# Designing a Binder for a MerR Family Transcriptional Regulator

The target is a MerR family transcriptional regulator from Streptosporangiaceae.

Target sequence: MAAEPLTASQVANRLRVPVSRVYVWAHRYQARKARRGRTVYYDWHDLKTIERCIRLGQPVPETPQERDQLRAHAAA

Starting binder, the first baseline: SRRARRVRSRGKEAIEYLRSALEALKKAGASKEIIKDMEDLADLAAEAQDLINEIDPDNPSEEDEEFLRNMDQLIDALYEEAEKIAA

Co-folded model of the target and the binder:
């Protein structure tokens, strides 16, 4: 499910934000995630895209699939 | 552990507060956007509580203790965000 699986703490460290922000964003925007045992792993690229939209004041696409499309379009 | 029990209690209190705040916003006729924002916070608190409740309070791992510290931080943020929504 997650392309580059990271815990919330790992995402927070990479983005230099409080881990609480990662949990809030992941819930609000339904970030791509998977649970393995008791640990939840998030798709790094999905959360990175969510953070980028928020930081730039742009609308956050509603679904992970739309965020995938946004990333693919920007790379073209 | 003392942290596990404290965080479990804090989480329960946060859920009660957020659900009460949500009901107050509904009675006050708040916008759908404001109600949805508060619902999101209450739902997140409930999800967190489920994970907190899975931790054995008598034998938490180091990963469990890190998670509990993260949950303390999340709970603080939930109260802060709720105040912004209601402002």
């Amino acid at each position: 499910m997650a392309a580059e699986p990271l815990t919330a703490s790992q995402v927070a460290n990479r983005l230099r934000v409080p881990v609480s922000r990662v949990y809030v964003w992941a819930h609000r925007y339904q970030a791509r995630k998977a649970r393995r045992g008791r640990t939840v792993y998030y798709d790094w690229h999905d959360l990175k895209t969510i953070e980028r939209c928020i930081r730039l004041g742009q609308p956050v696409p509603e679904t992970p699939q739309e965020r995938d499309q946004l990333r693919a379009h920007a790379a073209a | 552990s003392r942290r596990a029990r404290r965080v479990r209690s804090r989480g329960k209190e946060a859920i009660e507060y957020l659900r009460s705040a949500l009901e107050a916003l509904k009675k006050a006729g708040a916008s759908k956007e404001i109600i949805k924002d508060m619902e999101d916070l209450a739902d997140l608190a409930a999800e967190a509580q489920d994970l907190i409740n899975e931790i054995d309070p008598d034998n938490p791992s180091e990963e469990d203790e890190e998670f509990l510290r993260n949950m303390d931080q999340l709970i603080d943020a939930l109260y802060e965000e709720a105040e912004k929504i209601a402002a």

Every structure and every outcome below is a model's prediction, not a laboratory measurement.

## D37K, N70E and Q73E

Q: On the binder's helix 2, Asp37 only grazes the target's Arg28. On helix 3, Asn70 hydrogen-bonds to the target's Ser9 and packs on Val19 and Tyr23, while Gln73 packs on Val19. Are D37K, N70E and Q73E together harmful or helpful to the complex?

A: Neither; the prediction is roughly neutral, and the baseline stays. Lys37 makes no steady contact. Glu70 keeps the bond to Ser9, adds one to Tyr23 and still packs on Val19, while Glu73 only brushes Val19 and Ser20. The kept and added bonds at 70 may offset the weaker contact at 73.

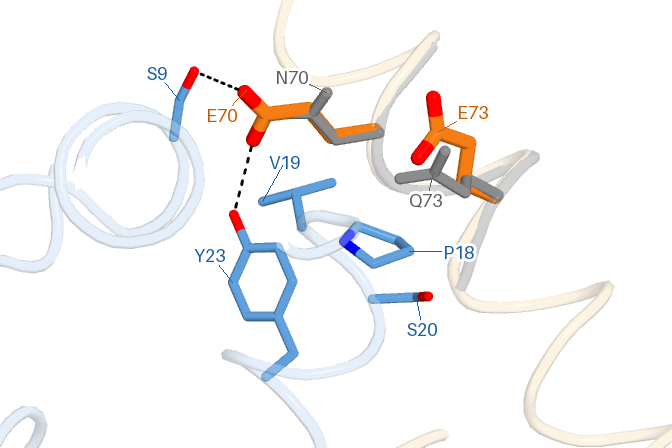
N70E and Q73E in close-up, with old side chains gray, new ones orange and the target's Ser9, Pro18, Val19, Ser20 and Tyr23 blue. These views use one predicted model apiece and draw its polar contacts as dashes; the text counts only contacts that most of the models share.

## L44I, E47G and Q73W

Q: Leu44, on helix 2, packs on the target's Val24 and His27. Glu47, one turn along, lightly touches His27 and Lys33, and Gln73 packs on Val19. Could you tell me whether L44I, E47G and Q73W improve the affinity of this binder for the target?

A: No, predicted affinity drops, and by a lot. The baseline stays. The model finds no dependable placement for this design, so its new contacts can't be read. Glycine has no side chain and tends to loosen a helix, which may contribute, but the three mutations aren't separated.

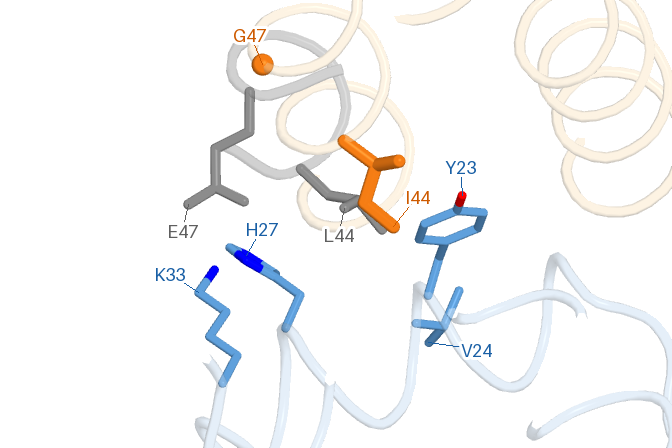
L44I and E47G in close-up, with the target's Tyr23, Val24, His27 and Lys33.

## E33K, D40Y and L51R

Q: All three sites are on helix 2. Glu33 has no steady target contact, Asp40 hydrogen-bonds to the target's His27 through the binder's own backbone, and Leu51 grazes Arg35. Should I expect E33K, D40Y and L51R to boost binding?

A: Yes, a clear boost is predicted, and all three mutations join the baseline. Tyr40 keeps the backbone bond and now packs on Arg28; Arg51 packs on Val40. Unchanged Glu63 gains a hydrogen bond to Thr39. Lys33 sits near Arg28, a like charge that looks unhelpful. The new packing by Tyr40 and Arg51 probably outweighs it, though neither is tested alone.

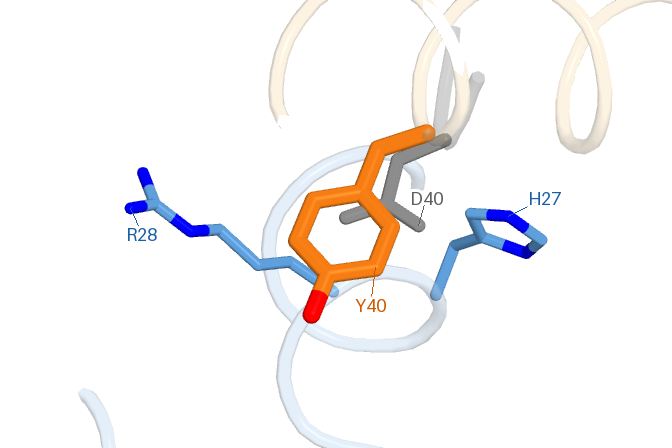
D40Y in close-up, with the target's His27 and Arg28.

## E16A, L41Y and A77Y

Q: Glu16, on helix 1, and Leu41, on helix 2, make no steady target contact. Ala77, near the end of helix 3, just brushes the target's Ser20. Estimate whether E16A, L41Y and A77Y improve, impair or maintain binding.

A: Likely improve, with a large predicted gain, so all three are carried forward. Tyr77 packs on Ser20, Arg21 and Val24, Tyr41 grazes Val24, and Asn70 gains a hydrogen bond to Tyr23. Ala16 still touches nothing. The broad aromatic surface at 77 is the likeliest source of the gain, but the mutations arrive together.

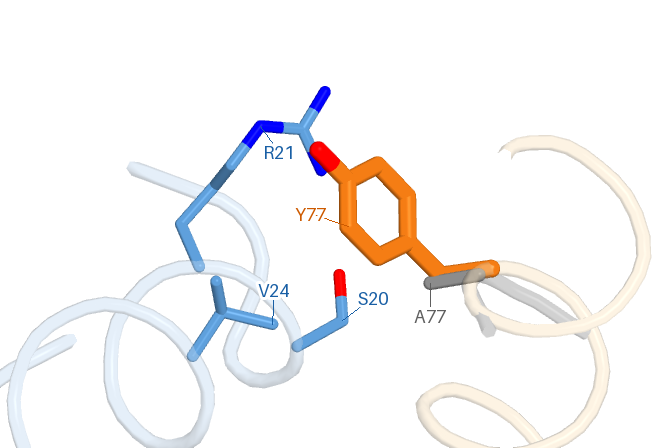
A77Y in close-up, with the target's Ser20, Arg21 and Val24.

## R51L, L74W and Y77Q

Q: In the baseline, Arg51 packs on the target's Val40, Leu74 on Ser20 and Tyr23, and Tyr77 on Ser20, Arg21 and Val24. Are R51L, L74W and Y77Q harmful or helpful to the complex with the target?

A: Harmful, by a wide predicted margin; the baseline stays. The binder also settles in a different pose. There Leu51 packs on Val24 and Arg28, Trp74 packs on and hydrogen-bonds to Ser20, and Gln77 has no steady contact. Losing the aromatic ring at 77 may matter, but the shifted pose blurs the cause.

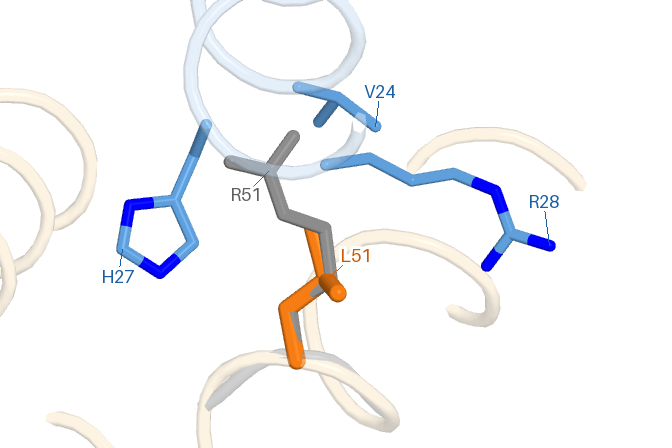
R51L in close-up, the old binder laid onto the new pose, with the target's Val24, His27 and Arg28.

## L44N, E47L and Q73A

Q: Leu44 packs on the target's Val24 and His27, Glu47 lightly touches His27 and Lys33, and Gln73 packs on Val19. Would L44N, E47L and Q73A improve this binder's affinity for the target?

A: No, a large drop in affinity is predicted, and the baseline stays. No reliable pose emerges to show the new contacts. Asn44 puts a polar group where a greasy one packed, a plausible weakness, though any of the three could be responsible.

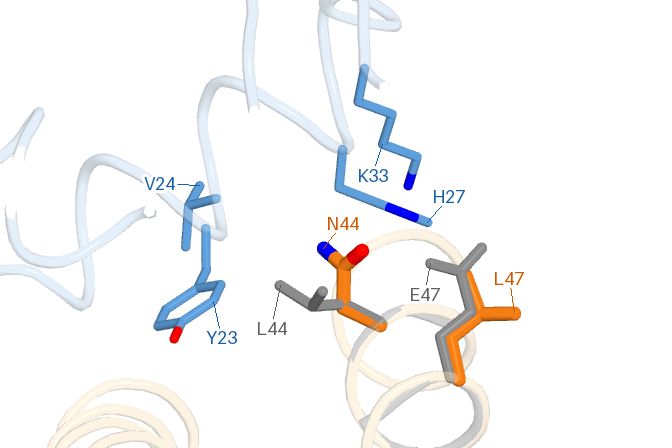
L44N and E47L in close-up, the variant laid onto the baseline's pose, with the target's Tyr23, Val24, His27 and Lys33.

## L44V, F67N and N70D

Q: Leu44 again packs on the target's Val24 and His27. On helix 3, Phe67 packs on Tyr23, and Asn70 hydrogen-bonds to Ser9 and Tyr23 while packing on Val19 and Tyr23. Should I expect L44V, F67N and N70D to boost binding?

A: No, expect a steep decline, according to the model. The baseline stays. The placement is too uncertain to read contacts. F67N trades an aromatic ring for a small polar group, which may cost packing against Tyr23. The shares of L44V and N70D remain unknown.

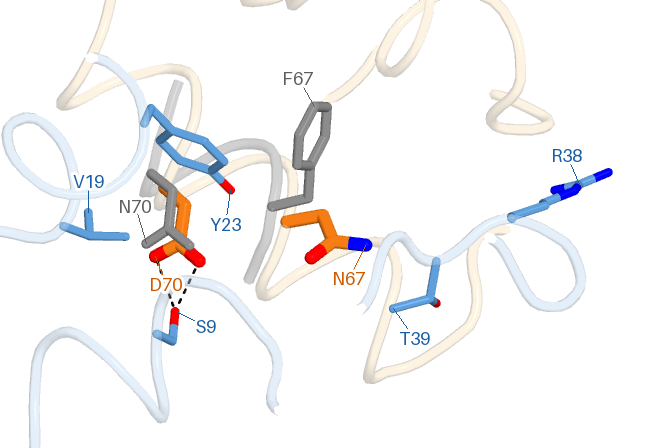
N70D and F67N in close-up, with the target's Ser9, Val19, Tyr23, Arg38 and Thr39.

## K32P, D43T and R51Q

Q: On helix 2, Lys32 has no steady target contact, Asp43 grazes the target's His27, and Arg51 packs on Val40. Estimate whether K32P, D43T and R51Q improve, impair or maintain binding.

A: Likely improve; the predicted gain is clear, and all three join the baseline. Thr43 now hydrogen-bonds to His27, and so does the binder's backbone at Leu44. Pro32 touches nothing, and Gln51 only grazes Arg38 and Val40. The firmer hold on His27 is the likeliest reason, though the mutations aren't tested singly.

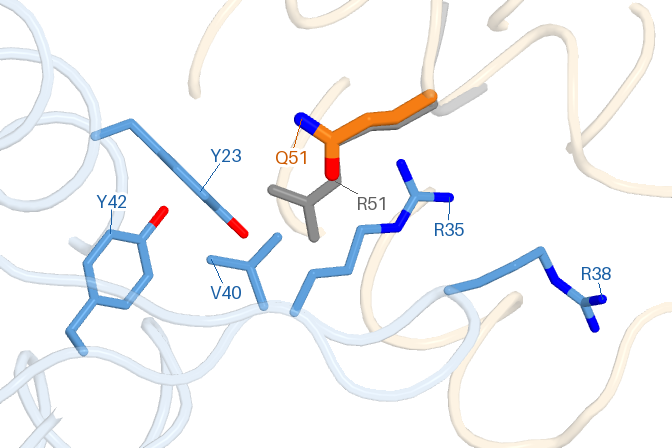
R51Q in close-up, with the target's Tyr23, Arg35, Arg38, Val40 and Tyr42.

## I55V, F67N and Y77E

Q: Ile55, in a loop, grazes the target's Arg38, and Phe67 now only brushes Tyr23. Tyr77 packs on Ser20, Arg21 and Val24 and hydrogen-bonds to Arg21. Are I55V, F67N and Y77E harmful or helpful to the complex?

A: Harmful, with a large predicted loss. The baseline stays. The model commits to no clear pose. Glu77 could in principle attract Arg21, but it lacks tyrosine's ring, and the lost packing may cost more. F67N could also be to blame.

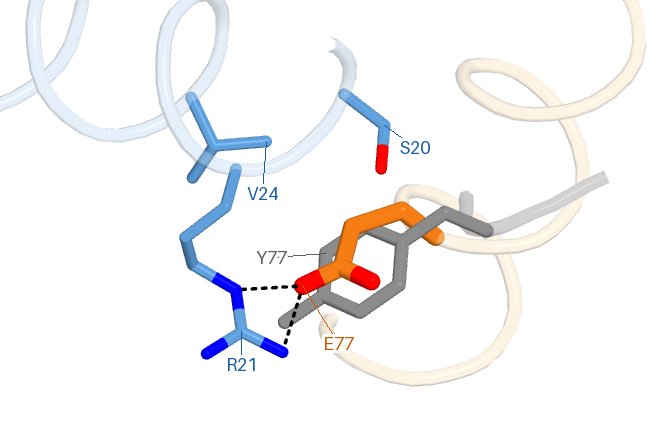
Y77E in close-up, with the target's Ser20, Arg21 and Val24.

## Q51I, D64Y and E66Q

Q: Gln51 grazes the target's Arg38 and Val40. On helix 3, Asp64 forms a salt bridge with Arg38, and Glu66 hydrogen-bonds to Ser9. Could you say whether Q51I, D64Y and E66Q improve the binder's affinity?

A: No, affinity is predicted to fall sharply, and the baseline stays. New contacts can't be trusted here. Tyr64 has no negative charge to pair with Arg38, which probably hurts, but the design doesn't separate that from the other two mutations.

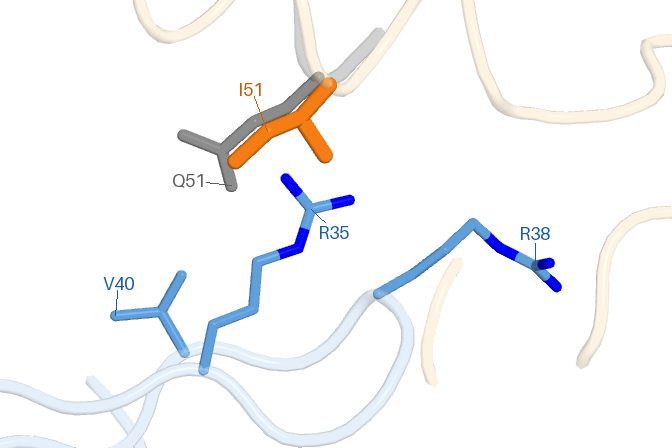
Q51I in close-up, the variant laid onto the baseline's pose, with the target's Arg35, Arg38 and Val40.

## T43L, N70I and L74A

Q: Thr43 hydrogen-bonds to the target's His27. Asn70 hydrogen-bonds to Ser9 and Tyr23 and packs on Val19 and Tyr23, and Leu74 packs on Ser20 and Tyr23. Should I expect T43L, N70I and L74A to boost binding?

A: No, expect a large decline, on the model's reckoning. The baseline stays. The pose is unresolved. Leucine and isoleucine side chains can't hydrogen-bond, so the polar links at 43 and 70 are probably lost; L74A also removes bulk.

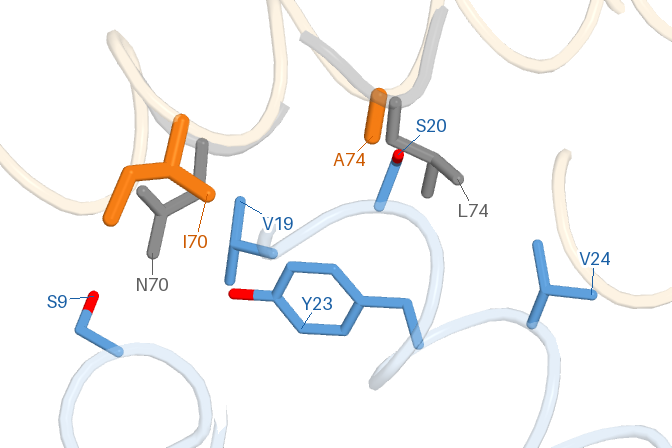
N70I and L74A in close-up, the variant laid onto the baseline's pose, with the target's Ser9, Val19, Ser20, Tyr23 and Val24.

## E13T, A28S and D37K

Q: Glu13 and Ala28, both on helix 1, have no steady target contact. Asp37 now forms a salt bridge with the target's Arg28. Estimate whether E13T, A28S and D37K improve, impair or maintain binding.

A: Likely maintain; little change is predicted, and the baseline stays. Thr13 and Ser28 remain clear of the target, and Lys37 loses the salt bridge. Meanwhile Tyr41 packs on Val24, which may compensate.

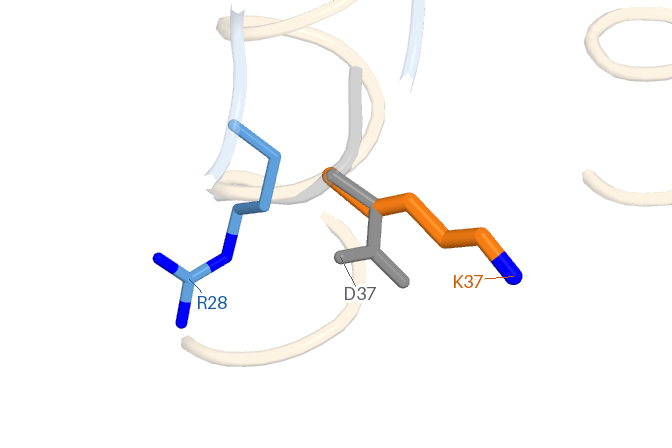
D37K in close-up, with the target's Arg28.

## N70Q, M71L and Y77K

Q: Asn70 hydrogen-bonds to the target's Ser9 and Tyr23 and packs on Val19 and Tyr23. Met71 packs on Tyr23, and Tyr77 packs on Ser20, Arg21 and Val24 with a hydrogen bond to Arg21. Are N70Q, M71L and Y77K harmful or helpful?

A: Harmful, and the predicted loss is large; the baseline stays. No settled pose shows what replaces the old contacts. Lys77 would bring a positive charge toward Arg21 and lose the ring, a likely problem, but the other two mutations may contribute.

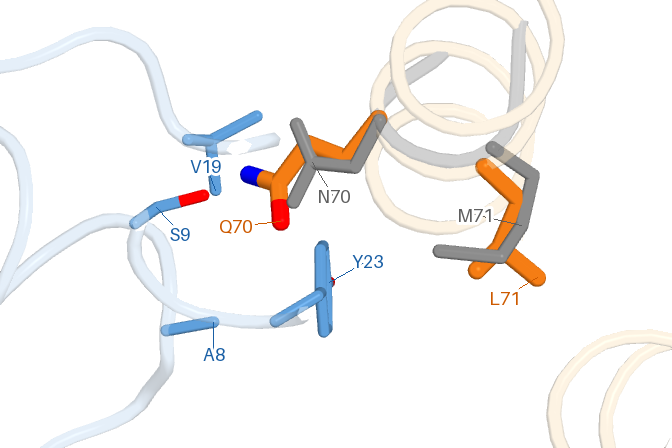
N70Q and M71L in close-up, the variant laid onto the baseline's pose, with the target's Ala8, Ser9, Val19 and Tyr23.

## E54S, M71I and L74E

Q: Glu54, on helix 2, forms a salt bridge with the target's Arg35. Met71 packs on Tyr23, and Leu74 on Ser20 and Tyr23. Do E54S, M71I and L74E improve the binder's affinity?

A: No, the model expects a large drop. The baseline stays. Its placement is again unclear. Ser54 can't form the salt bridge, and Glu74 puts a charge where a greasy side chain packed. Either could explain the loss, and M71I isn't excluded.

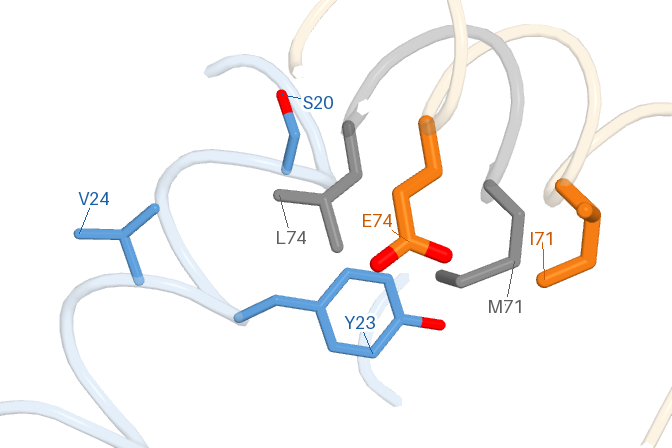
L74E and M71I in close-up, with the target's Ser20, Tyr23 and Val24.

## D37A, Y40W and L44Y

Q: Asp37 forms a salt bridge with the target's Arg28. Tyr40 packs on His27 and Arg28, and Leu44 on Val24 and His27; both also hydrogen-bond to His27 through the binder's backbone. Should I expect D37A, Y40W and L44Y to boost binding?

A: No, expect a marked decline, the prediction says. The baseline stays. The contacts can't be resolved. Since D37K is tolerated earlier, losing that salt bridge seems a poor explanation by itself. Added bulk at 40 or 44 is a likelier one.

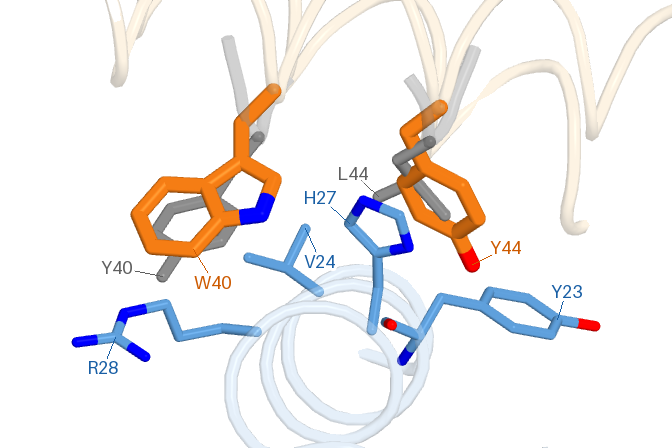
L44Y and Y40W in close-up, with the target's Tyr23, Val24, His27 and Arg28.

## D37K, N70D and Y77A

Q: Asp37 pairs with the target's Arg28. Asn70 hydrogen-bonds to Ser9 and Tyr23 and packs on Val19 and Tyr23, while Tyr77 packs on Ser20, Arg21 and Val24 and hydrogen-bonds to Arg21. Estimate whether D37K, N70D and Y77A improve, impair or maintain binding.

A: Likely impair, and severely, by prediction. The baseline stays. No firm pose is available. D37K is tolerated in other company, so suspicion falls on N70D and Y77A. Alanine gives up most of tyrosine's packing surface, but the two aren't separated.

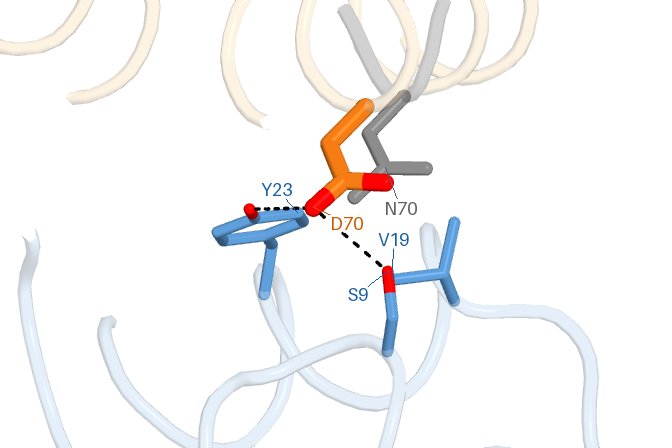
N70D in close-up, with the target's Ser9, Val19 and Tyr23.

## K33L, Y40R and Q73R

Q: Lys33 sits near the target's Arg28, a like charge. Tyr40 packs on His27 and Arg28 and hydrogen-bonds to His27 through its backbone, and Gln73 packs on Val19. Are K33L, Y40R and Q73R harmful or helpful to the complex?

A: Neither; roughly neutral, the model suggests, so the baseline stays. Leu33 has no steady contact. Arg40 keeps the backbone bond and packs on Arg28 despite its like charge, and Arg73 still packs on Val19. Leu44's backbone bond to His27 disappears. Removing one like charge at 33 may offset adding another at 40.

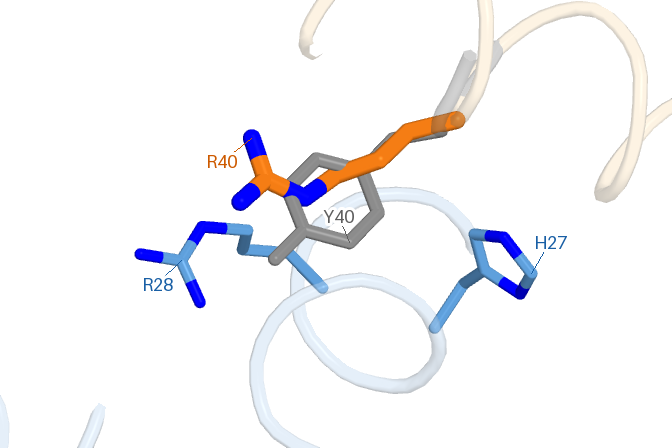
Y40R in close-up, with the target's His27 and Arg28.

## The best design

The overall best is the baseline formed by K32P, D43T and R51Q on top of the earlier gains. Relative to the start it carries E16A, K32P, E33K, D40Y, L41Y, D43T, L51Q and A77Y, and it is predicted to bind far better.

Final binder sequence: SRRARRVRSRGKEAIAYLRSALEALKKAGASPKIIKDMEYYATLAAEAQDQINEIDPDNPSEEDEEFLRNMDQLIDYLYEEAEKIAA

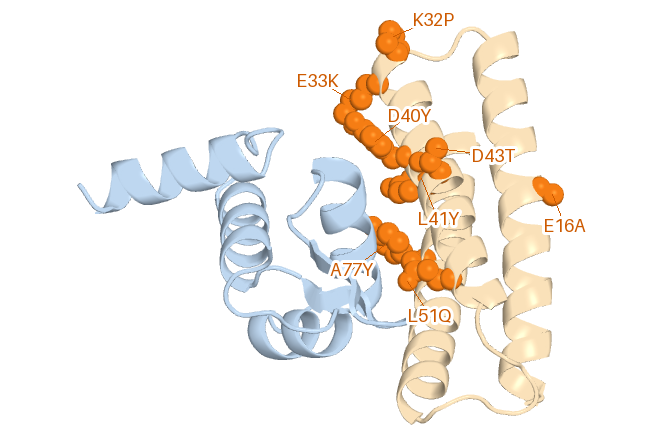
The whole final complex, with the target pale blue, the binder pale orange and the side chains that differ from the start shown as orange spheres.

## What this target wants from a binder

The predictions favor two binder helices working together. On helix 2, they favor leucine at 44 against the target's Val24 and His27: isoleucine, asparagine, valine and tyrosine all appear in losing designs, though never alone. Threonine at 43 suits His27. Position 40 accepts tyrosine or arginine, while tryptophan appears only in a failed combination.

On helix 3, tyrosine at 77 has the strongest support. It arrives with a large gain, and glutamine, glutamate, lysine and alanine there all accompany large losses. Keep greasy side chains at 71 and 74 facing Tyr23, and asparagine at 70 near Ser9. Glutamate at 70 is tolerated once, so charge alone doesn't explain the failures with aspartate.

Acids at 54 and 64 suit the target's Arg35 and Arg38, and losing either coincides with a poor prediction. Asp37's salt bridge with Arg28 looks dispensable. Position 73 tolerates glutamate or arginine in some company.

Avoid trimming the ring at 77, swapping Leu44, or placing polar groups at 67 or 74. These cautions rest on combined mutations, so single changes would be the clearest next test.